Student: The target's only tryptophan lies in the site we are studying, among strands and loops rich in aspartate. The protein is a DUF3846 domain-containing protein from Dietzia, and the sequence may be just one domain of it: MTGHHAVLVDVDGTVTAETFDAIDLDTLTSALDVRYVDCVQVRPLNRDRAVTLDAWVDDEGLFNSPPNPVASQLIAVLSERPCQQLYGRVLLAACDHATGESIGLSAENQEGLVAMGGLLARLLARV

The starting design is a 73-residue minibinder: MTPREIRRELAREAARQLLAEIRASGEELIFGEIYELLIVRYFEVAAEMGHAFLGYREAIVQEFAKEVYRALQ

Structure prediction before any mutation:
């Protein structure tokens, strides 16, 4: 398996599978088109909780970007704790807590997140 | 100083204190444990320095937790 799988949720409701050579600061700032990033630890991805799903966001998104309803709802469904509204682009990836490395999602988790995000986007678009 | 600059200074000082304590104890910790301890220490430092209500940013704490982790390797 080559590359690191991620999911990009854009403010227009598009949910896209992405693959990067690395999930480092340069990749995150470029993918989100921001100066500073923050993350929200969403939930564990395995039983021993050593790997977590993380949502990367603009640190200043409240001031710089429109709300992201699809990302906000997606995180609200998945998170173990209350999550505030998200603004701007959101990149979903994983973190290995044994080492502190940001890592890719499994292909299965990437596919599942894209499917779930796409469903939420369709539901939120209904008037 | 901006709130971001203050948060970074708090995290840096918390990381410095935590690293010294872990070295003194000789305890082996994984990244996630260091990250959790750093959040606790961050709030202690924030209270001591008069910023008790500022809060933290996970990315900043994660950055300094990685530095503590790497320094212990």
């Amino acid at each position: 398996m080559t590359g690191h799988h991620a999911v990009l949720v854009d403010v227009d409701g598009t949910v896209t599978a992405e693959t990067f050579d690395a999930i480092d600061l340069d990749t995150l700032t470029s993918a989100l088109d921001v100066r500073y990033v923050d993350c929200v630890q969403v939930r564990p991805l395995n039983r021993d909780r050593a790997v977590t799903l993380d949502a990367w966001v603009d640190d200043e998104g409240l001031f710089n970007s429109p709300p992201n309803p699809v990302a906000s709802q997606l995180i609200a469904v998945l998170s173990e704790r209350p999550c505030q509204q998200l603004y701007g682009r959101v990149l979903l990836a994983a973190c290995d807590h044994a080492t502190g490395e940001s890592i890719g999602l499994s292909a299965e988790n990437q596919e599942g997140l894209v499917a779930m995000g796409g469903l939420l986007a369709r539901l939120l678009a209904r008037v | 100083m901006t709130p971001r600059e203050i948060r970074r200074e708090l995290a840096r000082e918390a990381a410095r204190q935590l690293l010294a304590e872990i070295r003194a104890s000789g305890e082996e910790l994984i990244f996630g444990e260091i990250y959790e301890l750093l959040i606790v220490r961050y709030f202690e430092v924030a209270a001591e320095m008069g910023h008790a209500f500022l809060g933290y940013r996970e990315a900043i704490v994660q950055e300094f937790a990685k530095e503590v982790y790497r320094a212990l390797q």

Tutor: That tryptophan is target W56. Every structure we discuss, and every gain, loss or tie, is a computed estimate and not a measurement. The starting design has no reliably predicted position on the target. Each step is compared with the parent, the best design up to that point.

Student: What does A59→I, in the binder's helix 3, do?

Tutor: It gives a poorer predicted binder. Isoleucine adds branched, greasy bulk, but neither version docks convincingly, so there are no contacts to explain the drop. A59 stays.

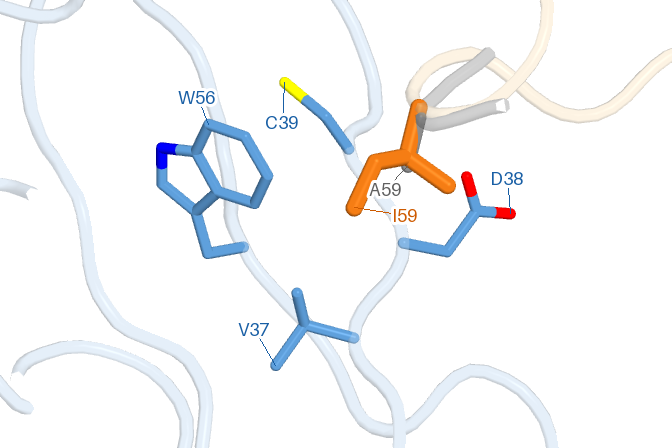
Binder A59→I with target V37, D38, C39 and W56; close-ups show the old side chain in gray, the new one in orange and target residues in blue. The close-ups each come from a single predicted structure, whose polar contacts are dashed; the text follows the consensus of the predictions, so the two can differ.

Student: What about R4→M + F31→K + E58→D, one substitution in each helix?

Tutor: The combination underperforms in silico. It removes a charge from helix 1, swaps a ring for a charge in helix 2 and shortens an acid in helix 3. The placement remains uncertain, and no single substitution can be blamed.

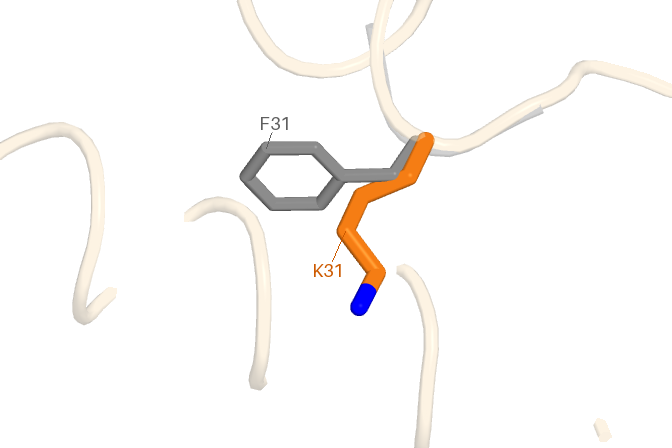
Binder F31→K, with the old binder laid onto the new pose and no target residue near enough to draw.

Student: And R4→L + A59→S + Y69→R?

Tutor: That set is predicted to be harmful. Helix 1 gains a hydrophobic side chain and helix 3 becomes more polar, but there is still no dependable interface to interpret. The starting design remains the parent.

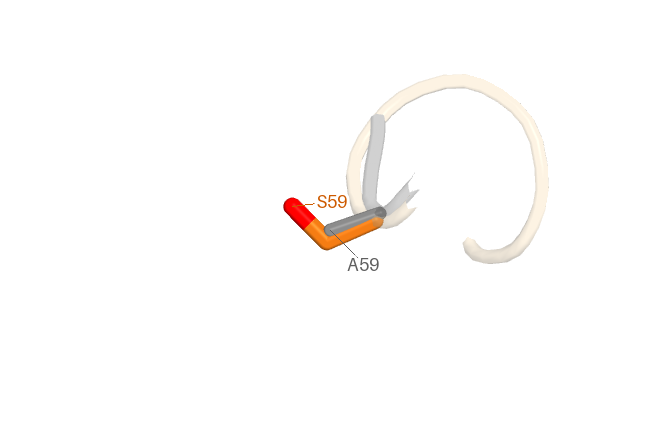
Binder A59→S, with the old binder superposed on the new pose and no target residue within drawing range.

Student: How does R23→K + F31→W + Q62→R fare?

Tutor: It is a far better predicted binder, and now a defined pose appears. W31, in helix 2, rests against target C95, H97, T99 and G100, and its backbone hydrogen-bonds to that of target A98. R62, in helix 3, hydrogen-bonds to target Q41 and forms a salt bridge with target D54. K23, in helix 1, makes no lasting contact.

A broad ring suits a loop with small residues, and arginine suits an acidic strand, though this step alone cannot divide the credit. All three substitutions go into the new parent.

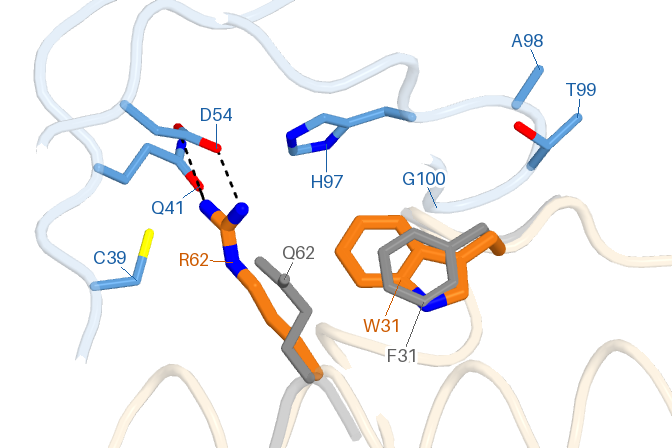
Binder F31→W and Q62→R with target C39, Q41, D54, H97, A98, T99 and G100.

Student: What happens with Y69→E, farther along helix 3?

Tutor: It underperforms badly in silico. Y69 lies against target T99, whereas the glutamate version has no trustworthy pose. The substitution removes an aromatic surface and probably brings a negative charge near target E101, and either could matter. We keep Y69.

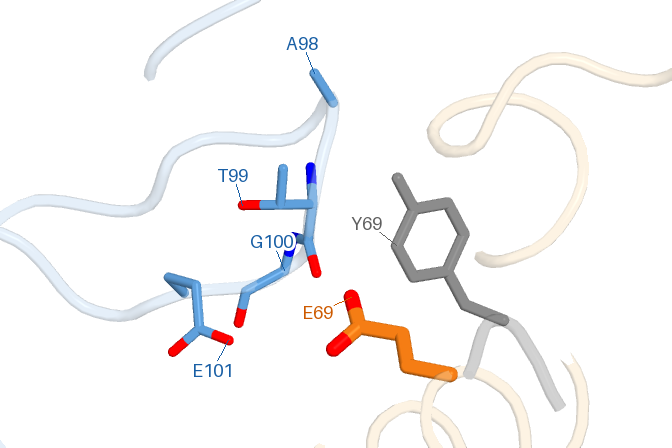
Binder Y69→E, with the variant laid onto the parent's pose, beside target A98, T99, G100 and E101.

Student: Suppose we change the ring in helix 2, with W31→Y?

Tutor: The result is a much poorer predicted binder. Tyrosine still meets target H97, T99 and G100, but the contact with C95 and the backbone hydrogen bond to A98 are gone. Elsewhere, binder I30 loses target A98, and binder K66 loses its salt bridge to target E101. Tryptophan's larger ring system seems to seat the neighboring parts of the binder as well.

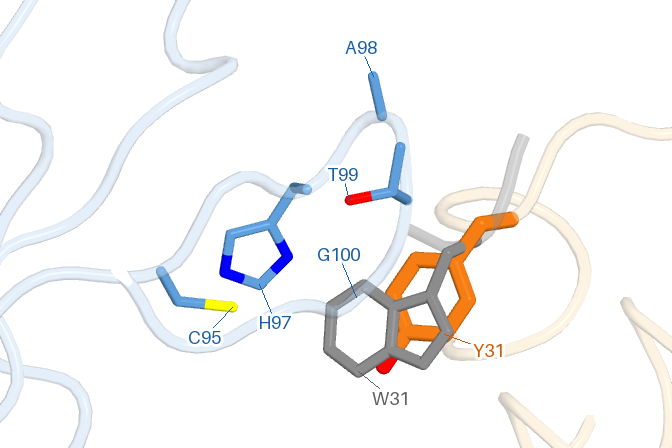
Binder W31→Y with target C95, H97, A98, T99 and G100.

Student: And W31→F, which restores the starting residue?

Tutor: It is predicted to be very harmful. The pose becomes uncertain again, even with K23 and R62 present. This isolates tryptophan as a necessary part of the earlier gain. Phenylalanine has no hydroxyl, so tyrosine's polarity is unlikely to be the whole problem, and ring size or shape fits both results. W31 stays.

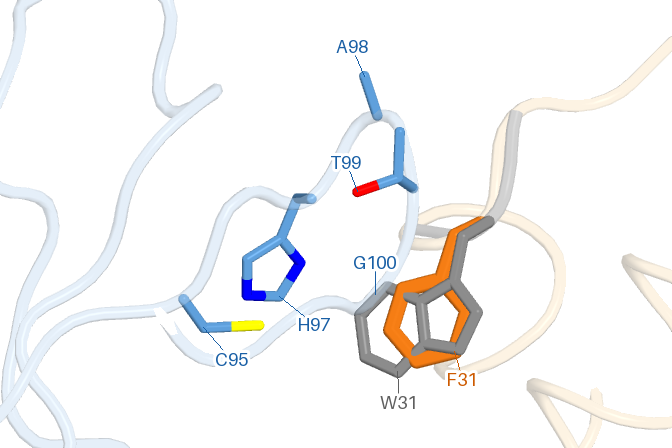
Binder W31→F with target C95, H97, A98, T99 and G100.

Student: What does R4→Y do in helix 1?

Tutor: It underperforms the parent in silico. R4 leans against target Y36 and forms a salt bridge with target D59. Tyrosine keeps the Y36 contact but has no charge to offer the aspartate, which probably accounts for the loss. R4 is retained.

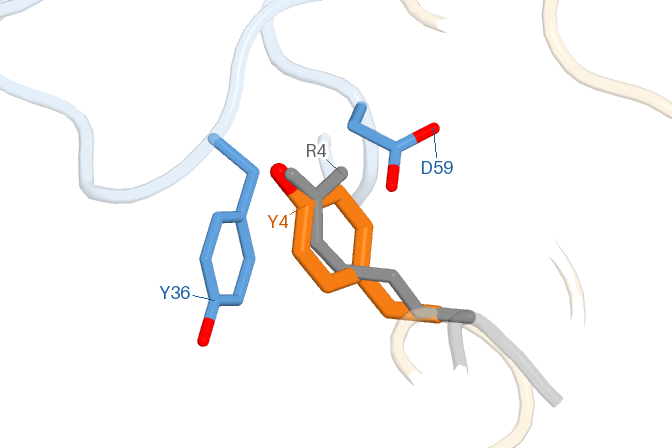
Binder R4→Y with target Y36 and D59.

Student: How about W31→L + A59→V + K66→N?

Tutor: Together they make a far poorer predicted binder, with no reliable pose. In the parent, W31 covers the target loop, and A59 sits against target D38 and hydrogen-bonds to it through its backbone. K66 touches target G100, hydrogen-bonds to its backbone and pairs with target E101.

Losing tryptophan may be enough, given the other results there. Valine could also crowd D38, and asparagine is short and uncharged, but their separate effects are unknown. None is kept.

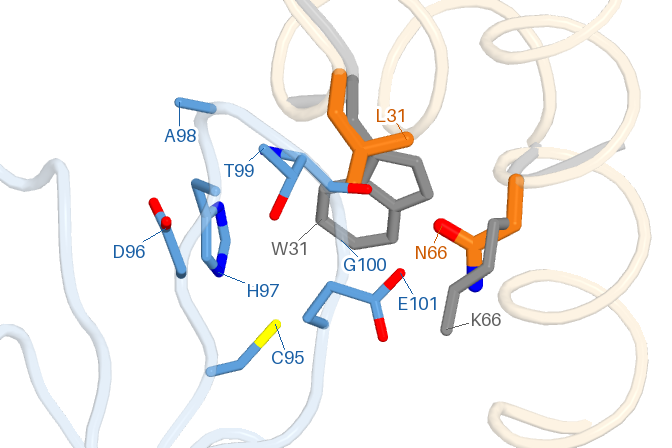
Binder W31→L and K66→N, with the variant laid onto the parent's pose, beside target C95, D96, H97, A98, T99, G100 and E101.

Student: What about E58→N, in helix 3?

Tutor: It is predicted to be harmless, with no real gain either. Both residues hydrogen-bond to target D38 through their backbone and lie against target C39. Asparagine adds a hydrogen bond to the backbone of C39 without improving the outcome. The negative charge appears dispensable here, but the parent keeps E58.

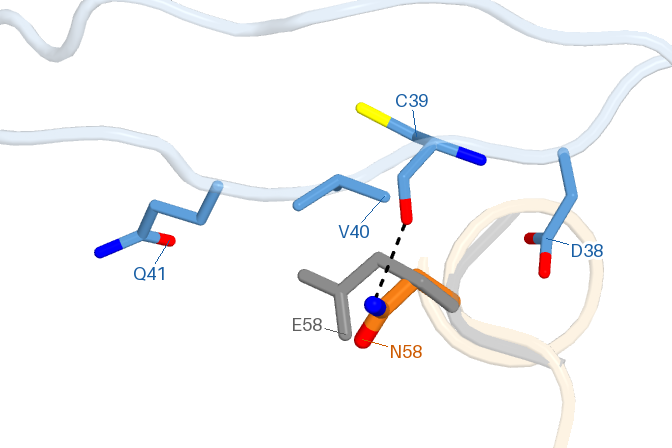
Binder E58→N with target D38, C39, V40 and Q41.

Student: And F43→N, in helix 2?

Tutor: This one outperforms the parent in silico. Neither residue touches the target consistently. Elsewhere, binder Y35 gains a hydrogen bond to target Q41, while binder R62 loses its own. Replacing a bulky ring might let the helices settle differently, but the contacts do not really explain the gain. N43 is carried forward.

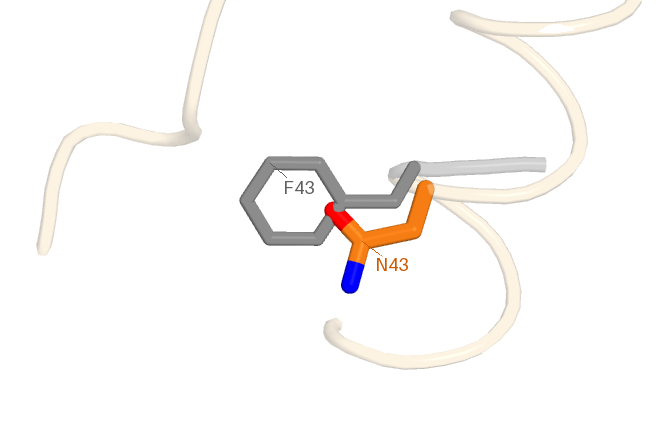
Binder F43→N, with no target residue close enough to draw.

Student: What does R4→Y do on this parent?

Tutor: Here it is predicted to be strongly harmful, more so than before. Again the contact with target Y36 survives and the salt bridge to target D59 disappears. Seeing a loss in both backgrounds supports a role for the charge, although the contacts do not say why the cost is larger now. R4 stays.

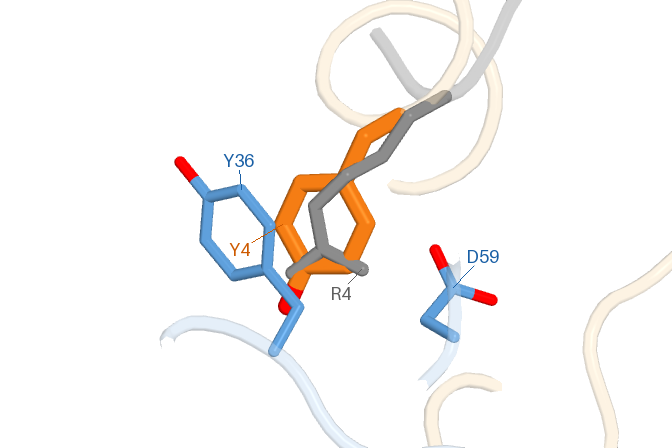
Binder R4→Y in the design carrying N43, with target Y36 and D59.

Student: How does Y35→R, in helix 2, turn out?

Tutor: It is predicted to be helpful. Arginine keeps the hydrogen bond that tyrosine makes to target Q41. Meanwhile binder R62 regains its bond to Q41 and comes to rest against target C95. A flexible hydrogen-bond donor may share Q41 more easily than a rigid ring does, and its charge may suit this acidic surface. R35 joins the parent.

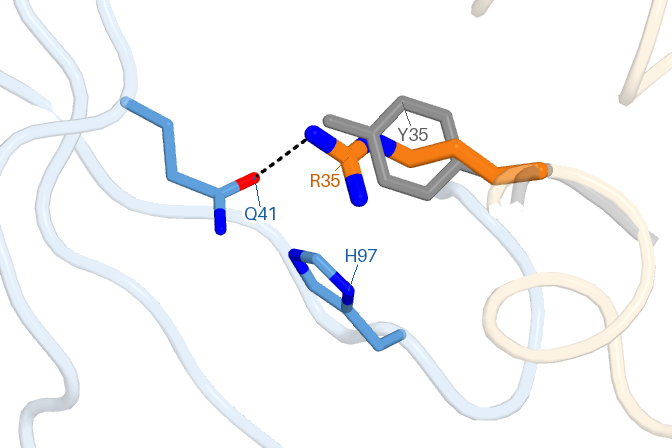
Binder Y35→R with target Q41 and H97.

Student: What if R62→Q puts the starting glutamine back?

Tutor: That yields a poorer predicted binder. Arginine engages target Q41, D54 and C95, whereas glutamine only grazes target C39, D54 and W56. Binder R35 also loses its hydrogen bond to Q41. Glutamine is shorter and neutral, so both reach and charge probably matter, and the two arginines seem to support each other. We keep R62.

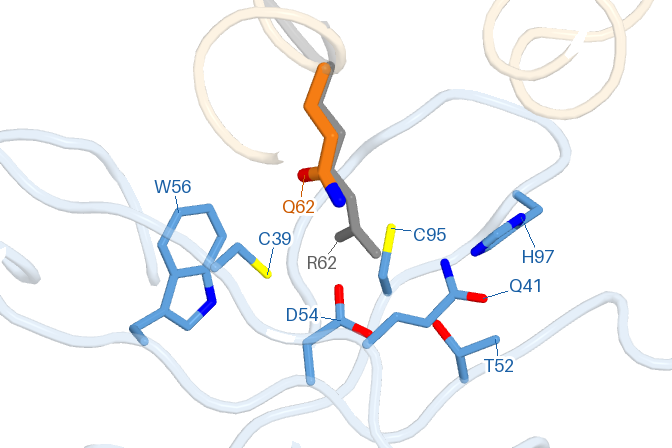
Binder R62→Q with target C39, Q41, T52, D54, W56, C95 and H97.

Student: What comes of E58→R?

Tutor: It underperforms by a wide margin in silico. Position 58 keeps its backbone bond to target D38 and its contact with C39, but its neighbors shift. Binder R57, in the preceding loop, loses both its packing and its salt bridge with D38. Binder R62 gives up its bond to target Q41 and settles against C39.

A new salt bridge between binder R70 and target E101 does not compensate. Another positive charge close to R57 and R62 may push them out of place, so E58 stays.

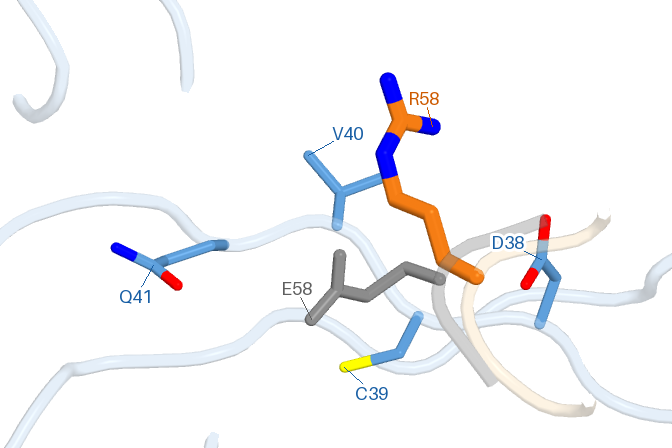
Binder E58→R with target D38, C39, V40 and Q41.

Student: And E58→K?

Tutor: Lysine also makes a much poorer predicted binder. It keeps the backbone bond to target D38 but loses the contact with C39. Again binder R57 loses its salt bridge to D38, and binder R70 pairs with target E101. Binder R62 leaves target Q41, this time for C39 and W56. Since neutral asparagine is tolerated in an earlier parent, the likely trouble is adding a long, positive side chain more than removing the acid.

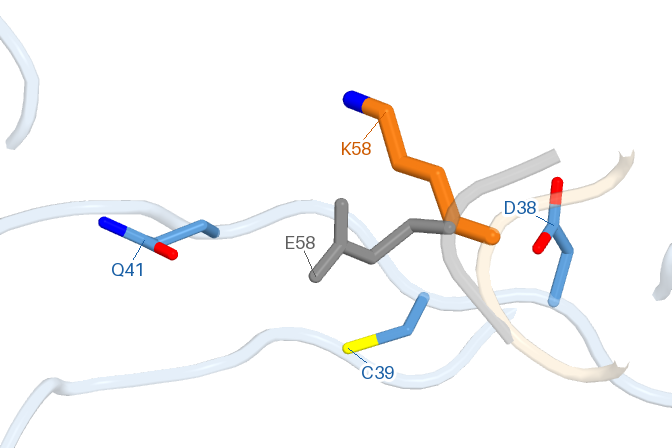
Binder E58→K with target D38, C39 and Q41.

Student: Which design comes out best overall?

Tutor: The one carrying R23→K + F31→W + Y35→R + F43→N + Q62→R. It far outperforms the starting design in silico and has a confidently predicted interface: MTPREIRRELAREAARQLLAEIKASGEELIWGEIRELLIVRYNEVAAEMGHAFLGYREAIVREFAKEVYRALQ

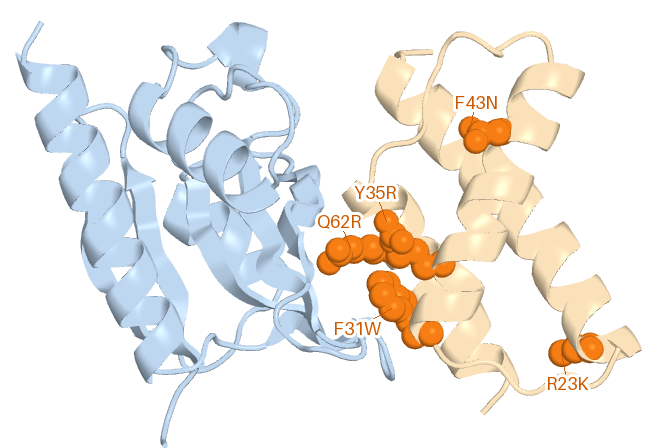
The whole final complex, with the target in pale blue, the binder in pale orange and the side chains that differ from the start as orange spheres.

Student: So what does this target want from a binder?

Tutor: The predictions favor tryptophan at binder position 31, covering target C95 and the loop from H97 to G100. Beside it, binder I30 touches target A98, the backbone of binder G32 bonds to that of target H97, and the ring of binder Y69 meets target T99.

They also favor long, positive side chains at particular places. Binder R4 pairs with target D59, and binder R62 with target D54, while R35 and R62 share target Q41. Binder R57 reaches target D38 and D59, and binder K66 reaches target E101, though neither is tested alone.

Binder positions 58 and 59 hold target D38 through their backbones. Glutamate or asparagine suits 58, and no tested change improves on alanine at 59. Away from the interface, asparagine is preferred to phenylalanine at 43.

The predictions argue against smaller rings at 31, glutamate at 69, tyrosine at 4 and glutamine at 62. They also argue against arginine or lysine at 58, so even on this acidic site, positive charge is favored only where it fits.